Scientist: The starting design is a 73-residue minibinder against an exonuclease domain-containing protein from Rhodobacterales.

Target: MLIFMDFEASSLASDSWPIEIGLSWIDPDGTVHSVGKLIRPDPAWQETAWSEQSADVHRIPRSDLDDADPAEEVARWAIDTIGDARLIADAPEFDQRWLDRLLSTSPNPPTLPIYDFHQAAWTAFTKDGNPISAALDAVYEKRERRRTVHRAAQDAADLAHAWRAGLRVLGRLP

Starting binder: MLSDEELNEREFQNMESLYALLPRLMKDKGMTLEEAIEEIKKAFREAFPDISEERMNDLVKYFLYRFKFRMRR

Predicted structure:
């Protein structure tokens, strides 16, 4: 099973922390589901990593995080929701840091590797070593029609919708 | 011997490494995007000399999408 994911974060710096997690998947009947959660920062995370530049992008008020579920609770929820699924994101080097930081708030955190959306698509929509251009075109045309809104659930769902467009071309939807 | 999946992964990883040079080619060497892409294709052919023109063009096309979507981050 594939789960598409996105994070919003306090900044893009190495000491940044996750502020919102989004997960999306395509169920067996072809319906895209998505879920998102704001994350109350763990007390160990440095407030100085909150950037006004990133806040101008995601537009999540800092105070909204004070009412969110604690990071440890969100981490346990994420571990349970993800299970043994393969995680996929646009820029996994960033999301991996934020996921690892989130999961580290839970005891005995698992390692959940995140795979590159573009590498996954190149592999999945290839036959006999040759890309299936109609399917890959459908994936990226769907990505281009959807504007990034910098909210984790919706941005994760955009990946799932694009993937579903490729599957539709291959005749792999019910 | 490499499976089709393993070969696809090696091609992707090689092109990924070359595309990481794209900002430096444009900024530091003053290349246009088109010039930088041609340098990347030239370097890729050295590693994969039997690649068809069609497959090369597809790989370049989808890596431009990847570059674009990652810049939105």
């Amino acid at each position: 099973m594939l789960i598409f994911m996105d994070f919003e974060a306090s900044s893009l710096a190495s000491d940044s922390w996750p502020i919102e997690i989004g997960l999306s998947w395509i169920d067996p009947d072809g319906t895209v589901h998505s879920v998102g959660k704001l994350i109350r920062p763990d007390p160990a995370w440095q407030e100085t990593a909150w950037s006004e530049q990133s806040a101008d992008v995601h537009r999540i008020p800092r105070s909204d995080l004070d009412d969110a579920d604690p990071a440890e609770e969100v981490a346990r929820w994420a571990i349970d929701t993800i299970g043994d699924a393969r995680l996929i994101a646009d820029a996994p080097e960033f999301d991996q840091r934020w996921l690892d930081r989130l999961l580290s708030t839970s005891p005995n955190p698992p390692t959940l590797p995140i795979y590159d959306f573009h590498q996954a698509a190149w592999t999945a929509f290839t036959k006999d070593g040759n890309p299936i251009s109609a399917a890959l075109d459908a994936v990226y045309e769907k990505r281009e029609r959807r504007r990034t809104v910098h909210r984790a659930a919706q941005d994760a769902a955009d990946l799932a919708h694009a993937w579903r467009a490729g599957l539709r071309v291959l005749g792999r939807l019910p | 011997m490499l499976s089709d999946e393993e070969l696809n992964e090696r091609e992707f990883q090689n092109m990924e490494s070359l595309y990481a040079l794209l900002p430096r080619l444009m900024k530091d060497k003053g290349m246009t995007l088109e010039e930088a892409i041609e340098e990347i294709k030239k370097a890729f052919r050295e590693a994969f000399p039997d690649i068809s023109e069609e497959r090369m063009n597809d790989l370049v096309k989808y890596f431009l999408y990847r570059f674009k979507f990652r810049m939105r981050r």

How does it sit?

Colleague: All the structures and binding effects here are computed predictions, not laboratory measurements. The binder lays helices 1 and 3 against the target. Its F12, L59 and Y62 gather around target W122, while its Y65 and F69 cover target Y140. Binder K61, R66, K68, R70 and R73 form salt bridges with acidic target residues.

Scientist: For the first trial, if the binder carried D4K+R73L, would binding get stronger?

Colleague: No, it is predicted to weaken. Binder R73 pairs with target D6 and D95 and rests on W98. Leucine finds target A91 and F94 instead but cannot replace those salt bridges, and binder R70 loses its hydrogen bond to the target's D90 backbone. Binder K4 only grazes the target loop where D4 rested. Either mutation could be responsible.

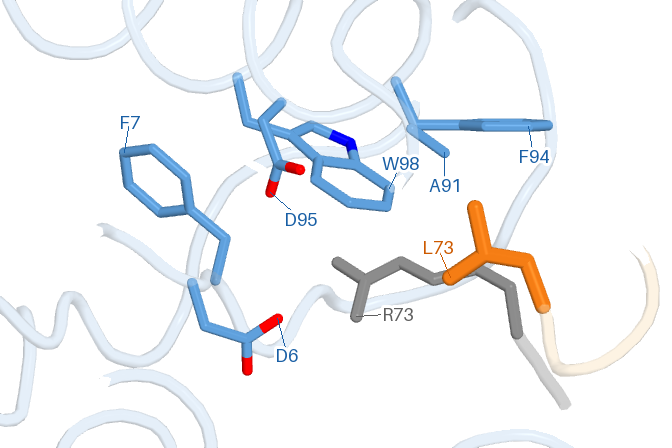
R73L near target D6, F94 and D95, with the old side chain gray, the new one orange and target residues blue. These views use one predicted model apiece and draw its polar contacts as dashes; only those that persist from model to model count as bonds in the text.

Scientist: What's the effect of R70F+R72N on binding?

Colleague: Negative, and strongly so in the prediction. Binder R72 hardly reaches the target, but R70 bonds to the target's D90 backbone and pairs with its E93. A phenyl ring can do neither, which may explain why the variant has no reliable placement.

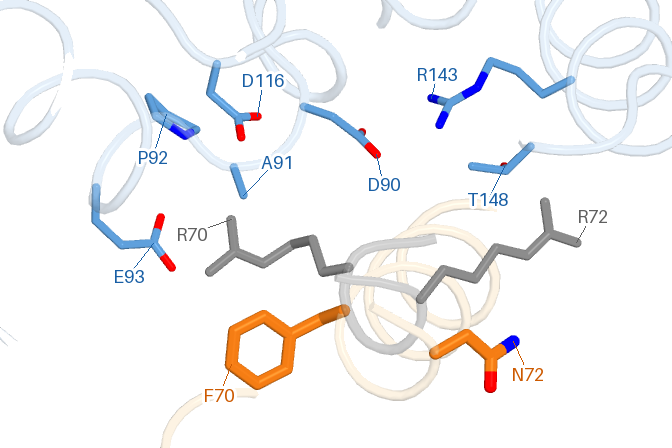
R70F+R72N beside target D90, E93, R143 and T148.

Scientist: Does E9D+F12M reduce how well the binder holds on?

Colleague: Yes, the predicted hold is greatly reduced, and the binding arrangement becomes uncertain. Binder E9 only brushes target Q119, whereas F12 lies against target H118, Q119 and W122. Flexible methionine may be a poor substitute for that flat ring, though the trial doesn't separate the mutations.

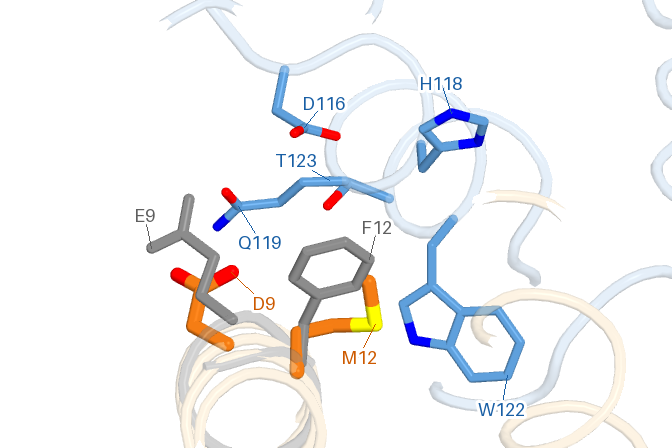
E9D+F12M with target H118, Q119, W122 and T123.

Scientist: Would E5L+R66Y+R70E strengthen binding?

Colleague: No, it is expected to weaken sharply, with no dependable fit. Binder E5 ordinarily touches target T123, while the arginines pair with target D116 and E93. Removing their positive charges and adding a negative one probably suits this acidic patch badly.

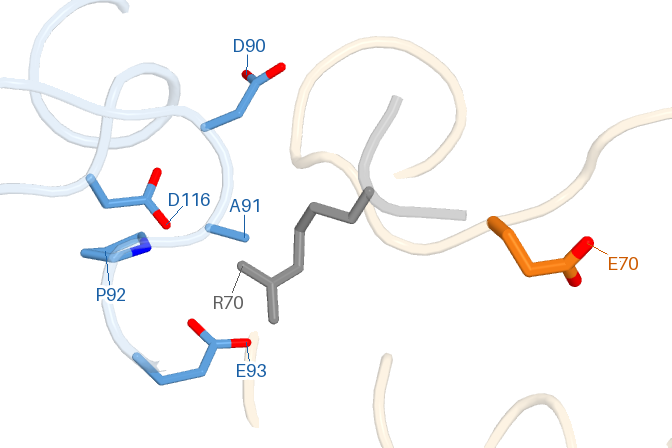
R70E near target D90, E93 and D116, with the variant laid onto the earlier design's pose.

Scientist: What does E9I+R55L+K61R do to binding?

Colleague: The computed effect is very negative. Leucine cannot make binder R55's hydrogen bond to the target's G129 backbone. K61R keeps the charge facing target D137 but changes its reach, and E9I puts a hydrophobic group at the interface edge. Without a trustworthy structure, the cause stays open.

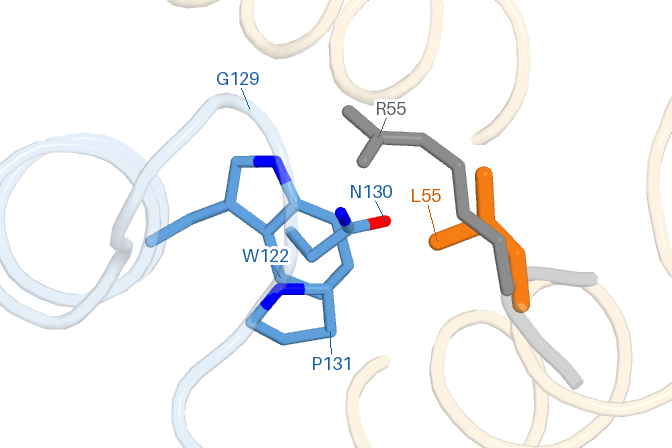
R55L beside target G129, N130 and P131.

Scientist: Does D4S+R70G loosen the hold?

Colleague: Yes, the modelled hold is reduced. Binder S4 still touches target G129, but G70 makes no lasting contact where arginine engaged target D90, A91 and E93. Glycine may also destabilize the helix. Elsewhere, binder R55 loses its hydrogen bond to target G129.

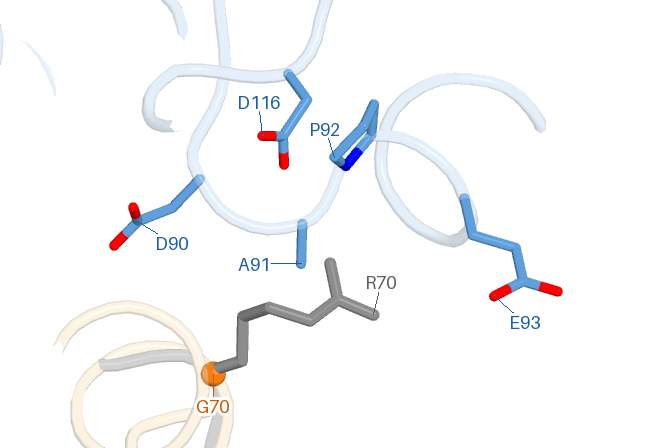
R70G with target D90, A91 and E93.

Scientist: With Y65R+R70E, would the binder bind more strongly?

Colleague: No, far more weakly by prediction, and it cannot be placed with confidence. The tyrosine lying on target Y140 and E144 is gone, and glutamate again replaces the partner of target E93. Every replacement of binder R70 has fared worse, suggesting it matters, although none came alone.

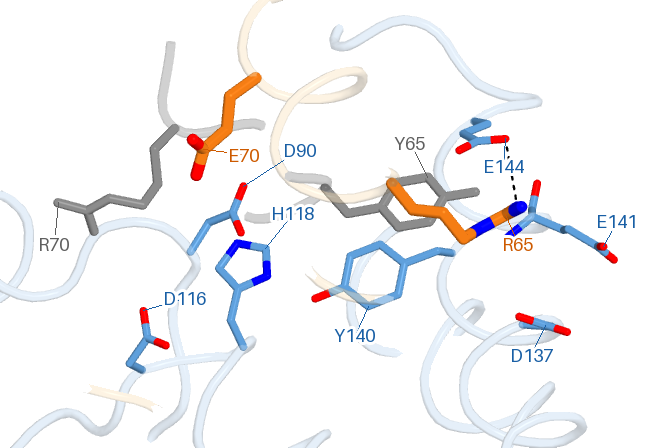
Y65R+R70E near target D90, D116, Y140 and E144.

Scientist: How does Y62H+K68V affect binding?

Colleague: Negatively, by a large predicted margin. Binder Y62 nestles among target W122, L136 and Y140 and hydrogen-bonds to D137. The smaller histidine probably fills that space less well, while valine cannot keep binder K68's salt bridge to target E144. The new contacts are too uncertain to describe.

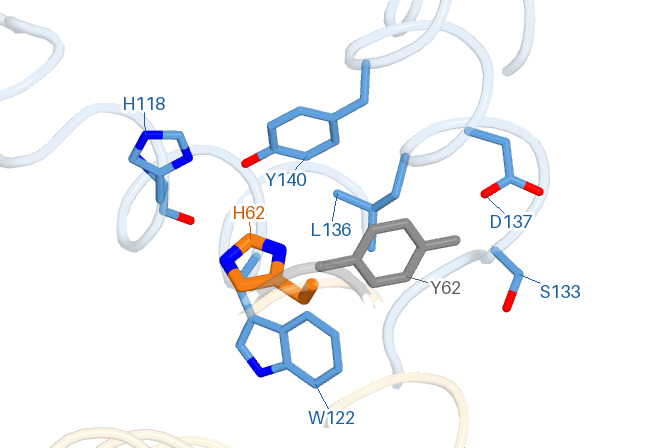
Y62H among target W122, L136, D137 and Y140.

Scientist: Does E5Y+F69Y reduce the binder's grip?

Colleague: Yes, the predicted grip is reduced, and no clear arrangement emerges. Binder F69 sits against target H118, Y140, R143 and E144, where an added hydroxyl might be hard to accommodate. The bulky tyrosine replacing binder E5 beside target T123 could also contribute.

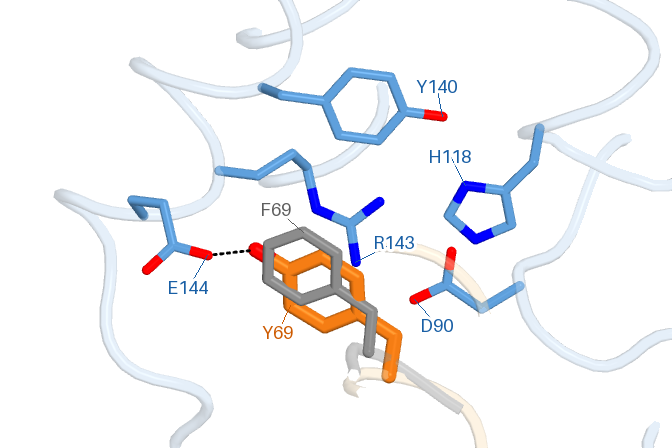
F69Y beside target H118, Y140, R143 and E144.

Scientist: Would binding get stronger with N8Y+L59F?

Colleague: No, it is predicted to weaken instead. Binder N8 skims target W122, T126 and G129, and binder L59 already touches that tryptophan. Larger rings may crowd it, though the modelled placement is too doubtful to show a clash. The starting design remains the current lead.

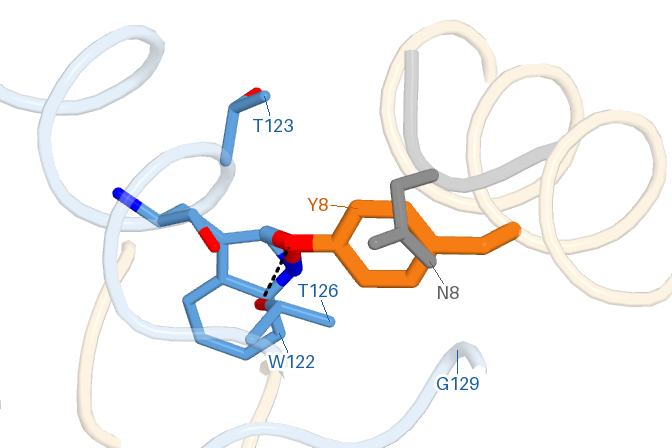
N8Y near target W122, T126 and G129.

Scientist: What's the effect of E5Q+R66A?

Colleague: Positive in the prediction, so both mutations enter the current lead. Binder A66 still touches target H118 but gives up the salt bridge to D116, and binder Q5 eases away from target T123. Meanwhile, binder E9 settles against T123, Y62 gains contact with target S133 and D137, and binder E16 no longer sits close to the like-charged target D116. That resettling may outweigh the lost salt bridge.

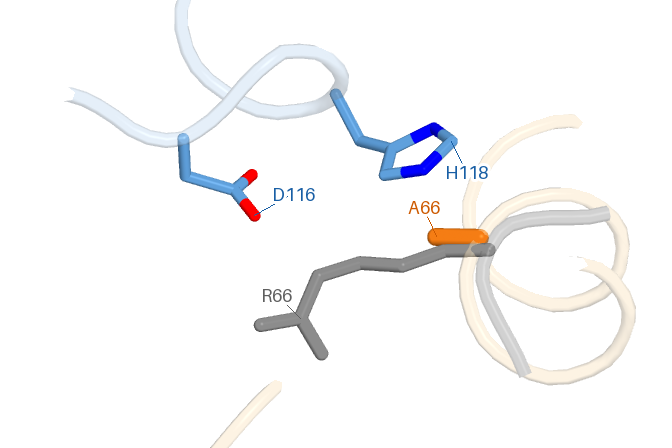
R66A with target D116 and H118.

Scientist: Does adding N8S+E9D+F69L reduce the hold?

Colleague: No, the predicted hold becomes firmer, and all three join the current lead. Binder S8 gains a side-chain hydrogen bond with target W122, though N8's bond to the target's G129 backbone goes. Binder D9 adds hydrogen bonds to target T123 and, through backbone, Q119. Binder L69 keeps target Y140, R143 and E144 but leaves H118.

Binder Q5 now also bonds to target T126 and the backbone of D128 and G129, so shorter side chains may let helix 1 seat better. Since E9D is tolerated here, F12M looks the likelier cause of the earlier loss.

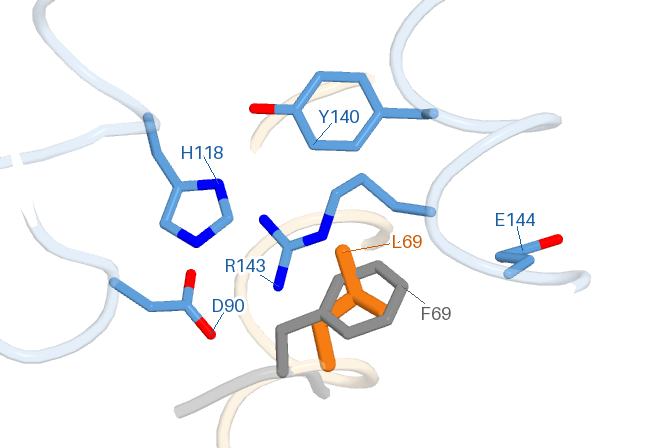
F69L among target H118, Y140, R143 and E144.

Scientist: If the current lead carried F12Q+Y65W, would it bind more tightly?

Colleague: No, computed binding falls steeply, leaving no settled fit. Polar glutamine replaces the ring against target H118, Q119 and W122, and tryptophan adds bulk by target Y140 and E144. The result is consistent with a need for binder F12, without isolating it.

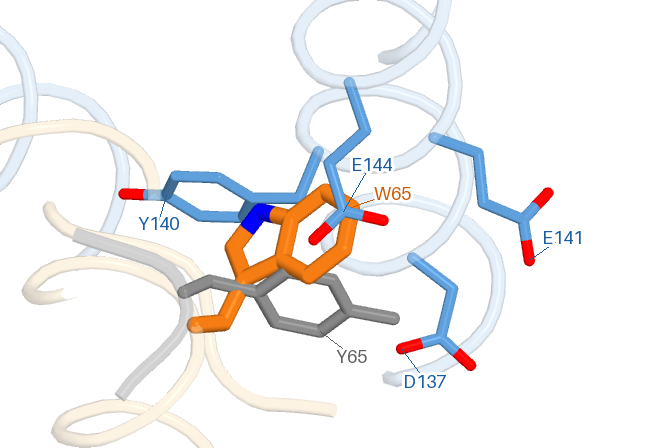
Y65W near target Y140 and E144, with the variant laid onto the earlier design's pose.

Scientist: And the effect of F12R+A66I?

Colleague: Negative, with a large predicted loss and an unresolved placement. Arginine brings a charge where phenylalanine covered target H118 and W122, and branched isoleucine may crowd H118 where alanine fits.

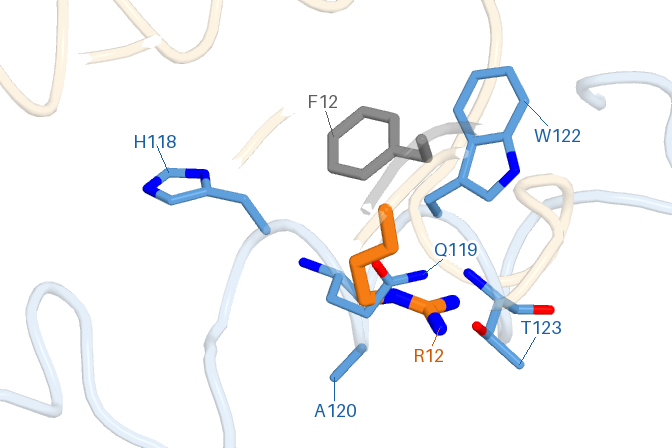
F12R beside target H118, Q119 and W122, with the variant superimposed on the earlier design's pose.

Scientist: Does S8V+Y62D weaken the hold?

Colleague: Yes, severely, according to the prediction, which offers no reliable arrangement. Valine lacks the hydroxyl that binder S8 presents to target W122. Aspartate removes binder Y62's ring from target W122, P131, L136 and Y140, and might repel target D137. Both mutations plausibly disturb the fit around the tryptophan.

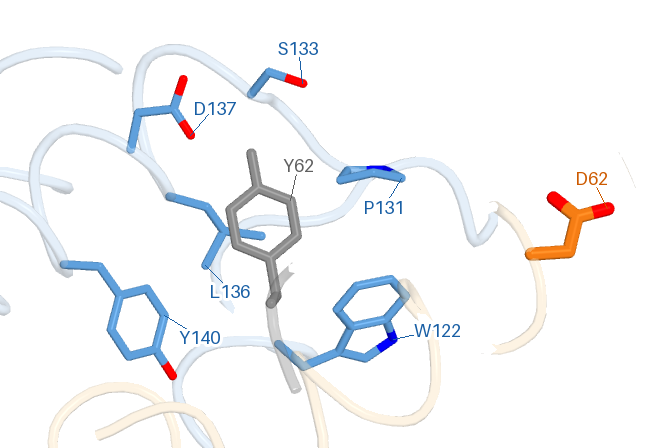
Y62D near target W122, L136, D137 and Y140, with the variant overlaid on the earlier design's pose.

Scientist: Would D4S+Q5H make binding stronger?

Colleague: No, it is predicted to be much weaker. Binder position 4 scarcely meets the target either way. Binder H5 keeps the hydrogen bond to target T126 but loses glutamine's bonds to the D128 and G129 backbone. Binder D9 and Q13 also lose backbone hydrogen bonds with target Q119. Glutamine's flexible amide may therefore help position the whole helix.

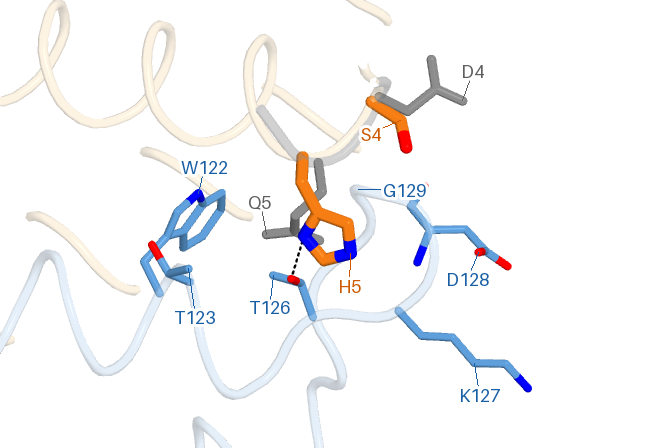
D4S+Q5H beside target T126, D128 and G129.

Scientist: What's the effect of E16L+Y65K on binding?

Colleague: Positive, as modelled, and both are carried into the current lead. Binder E16 had again been close to the negative target D116. Leucine removes that likely repulsion and rests against target H118 and Q119. Binder K65 keeps tyrosine's contact with target Y140 while forming a salt bridge to E144, a suitable role for a long hydrocarbon chain with a charged tip. Either mutation could supply the gain.

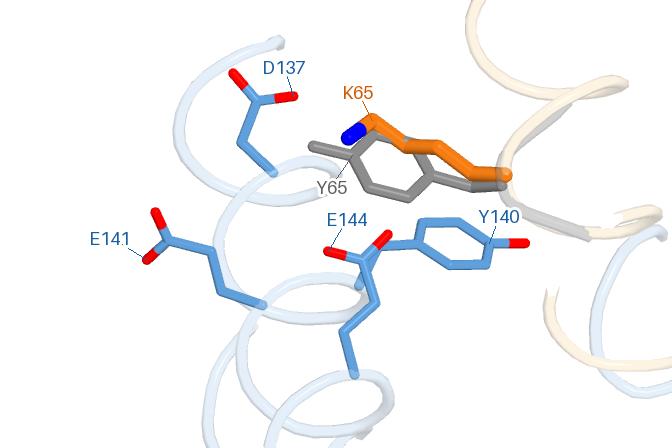
Y65K with target D137, Y140, E141 and E144.

Scientist: Which design is best overall?

Colleague: The one carrying E5Q+N8S+E9D+E16L+Y65K+R66A+F69L. It is predicted to bind far better than the start, with a confidently modelled interface.

Final binder: MLSDQELSDREFQNMLSLYALLPRLMKDKGMTLEEAIEEIKKAFREAFPDISEERMNDLVKYFLKAFKLRMRR

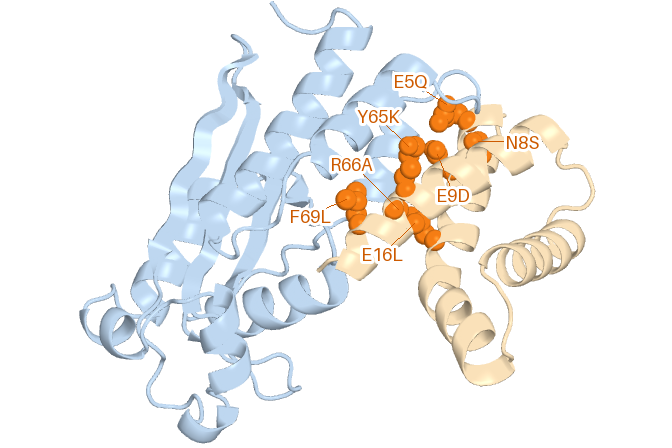
The whole final complex, with the target pale blue, the binder pale orange and side chains that differ from the start as orange spheres.

Scientist: So what does this target want from a binder?

Colleague: The predictions favor aromatic F12 and Y62 on the binder, supported by L59, around target W122. On binder helix 1, they favor polar Q5, S8 and D9 for hydrogen bonds to target W122, T123 and the following loop, and leucine rather than an acid at position 16.

Along binder helix 3 and its tail, they favor a small A66, a hydrophobic L69 and well-placed positive charges: K61 for target D137, K65 for target E144, R70 for target D116 and the D90 backbone, and R73 for target D6 and D90.

The mutations came in groups, so these individual preferences are inferences. The predictions argue against removing the binder's central rings, putting bulky side chains at its positions 8 or 66, or stripping the positive charge from its positions 70 and 73.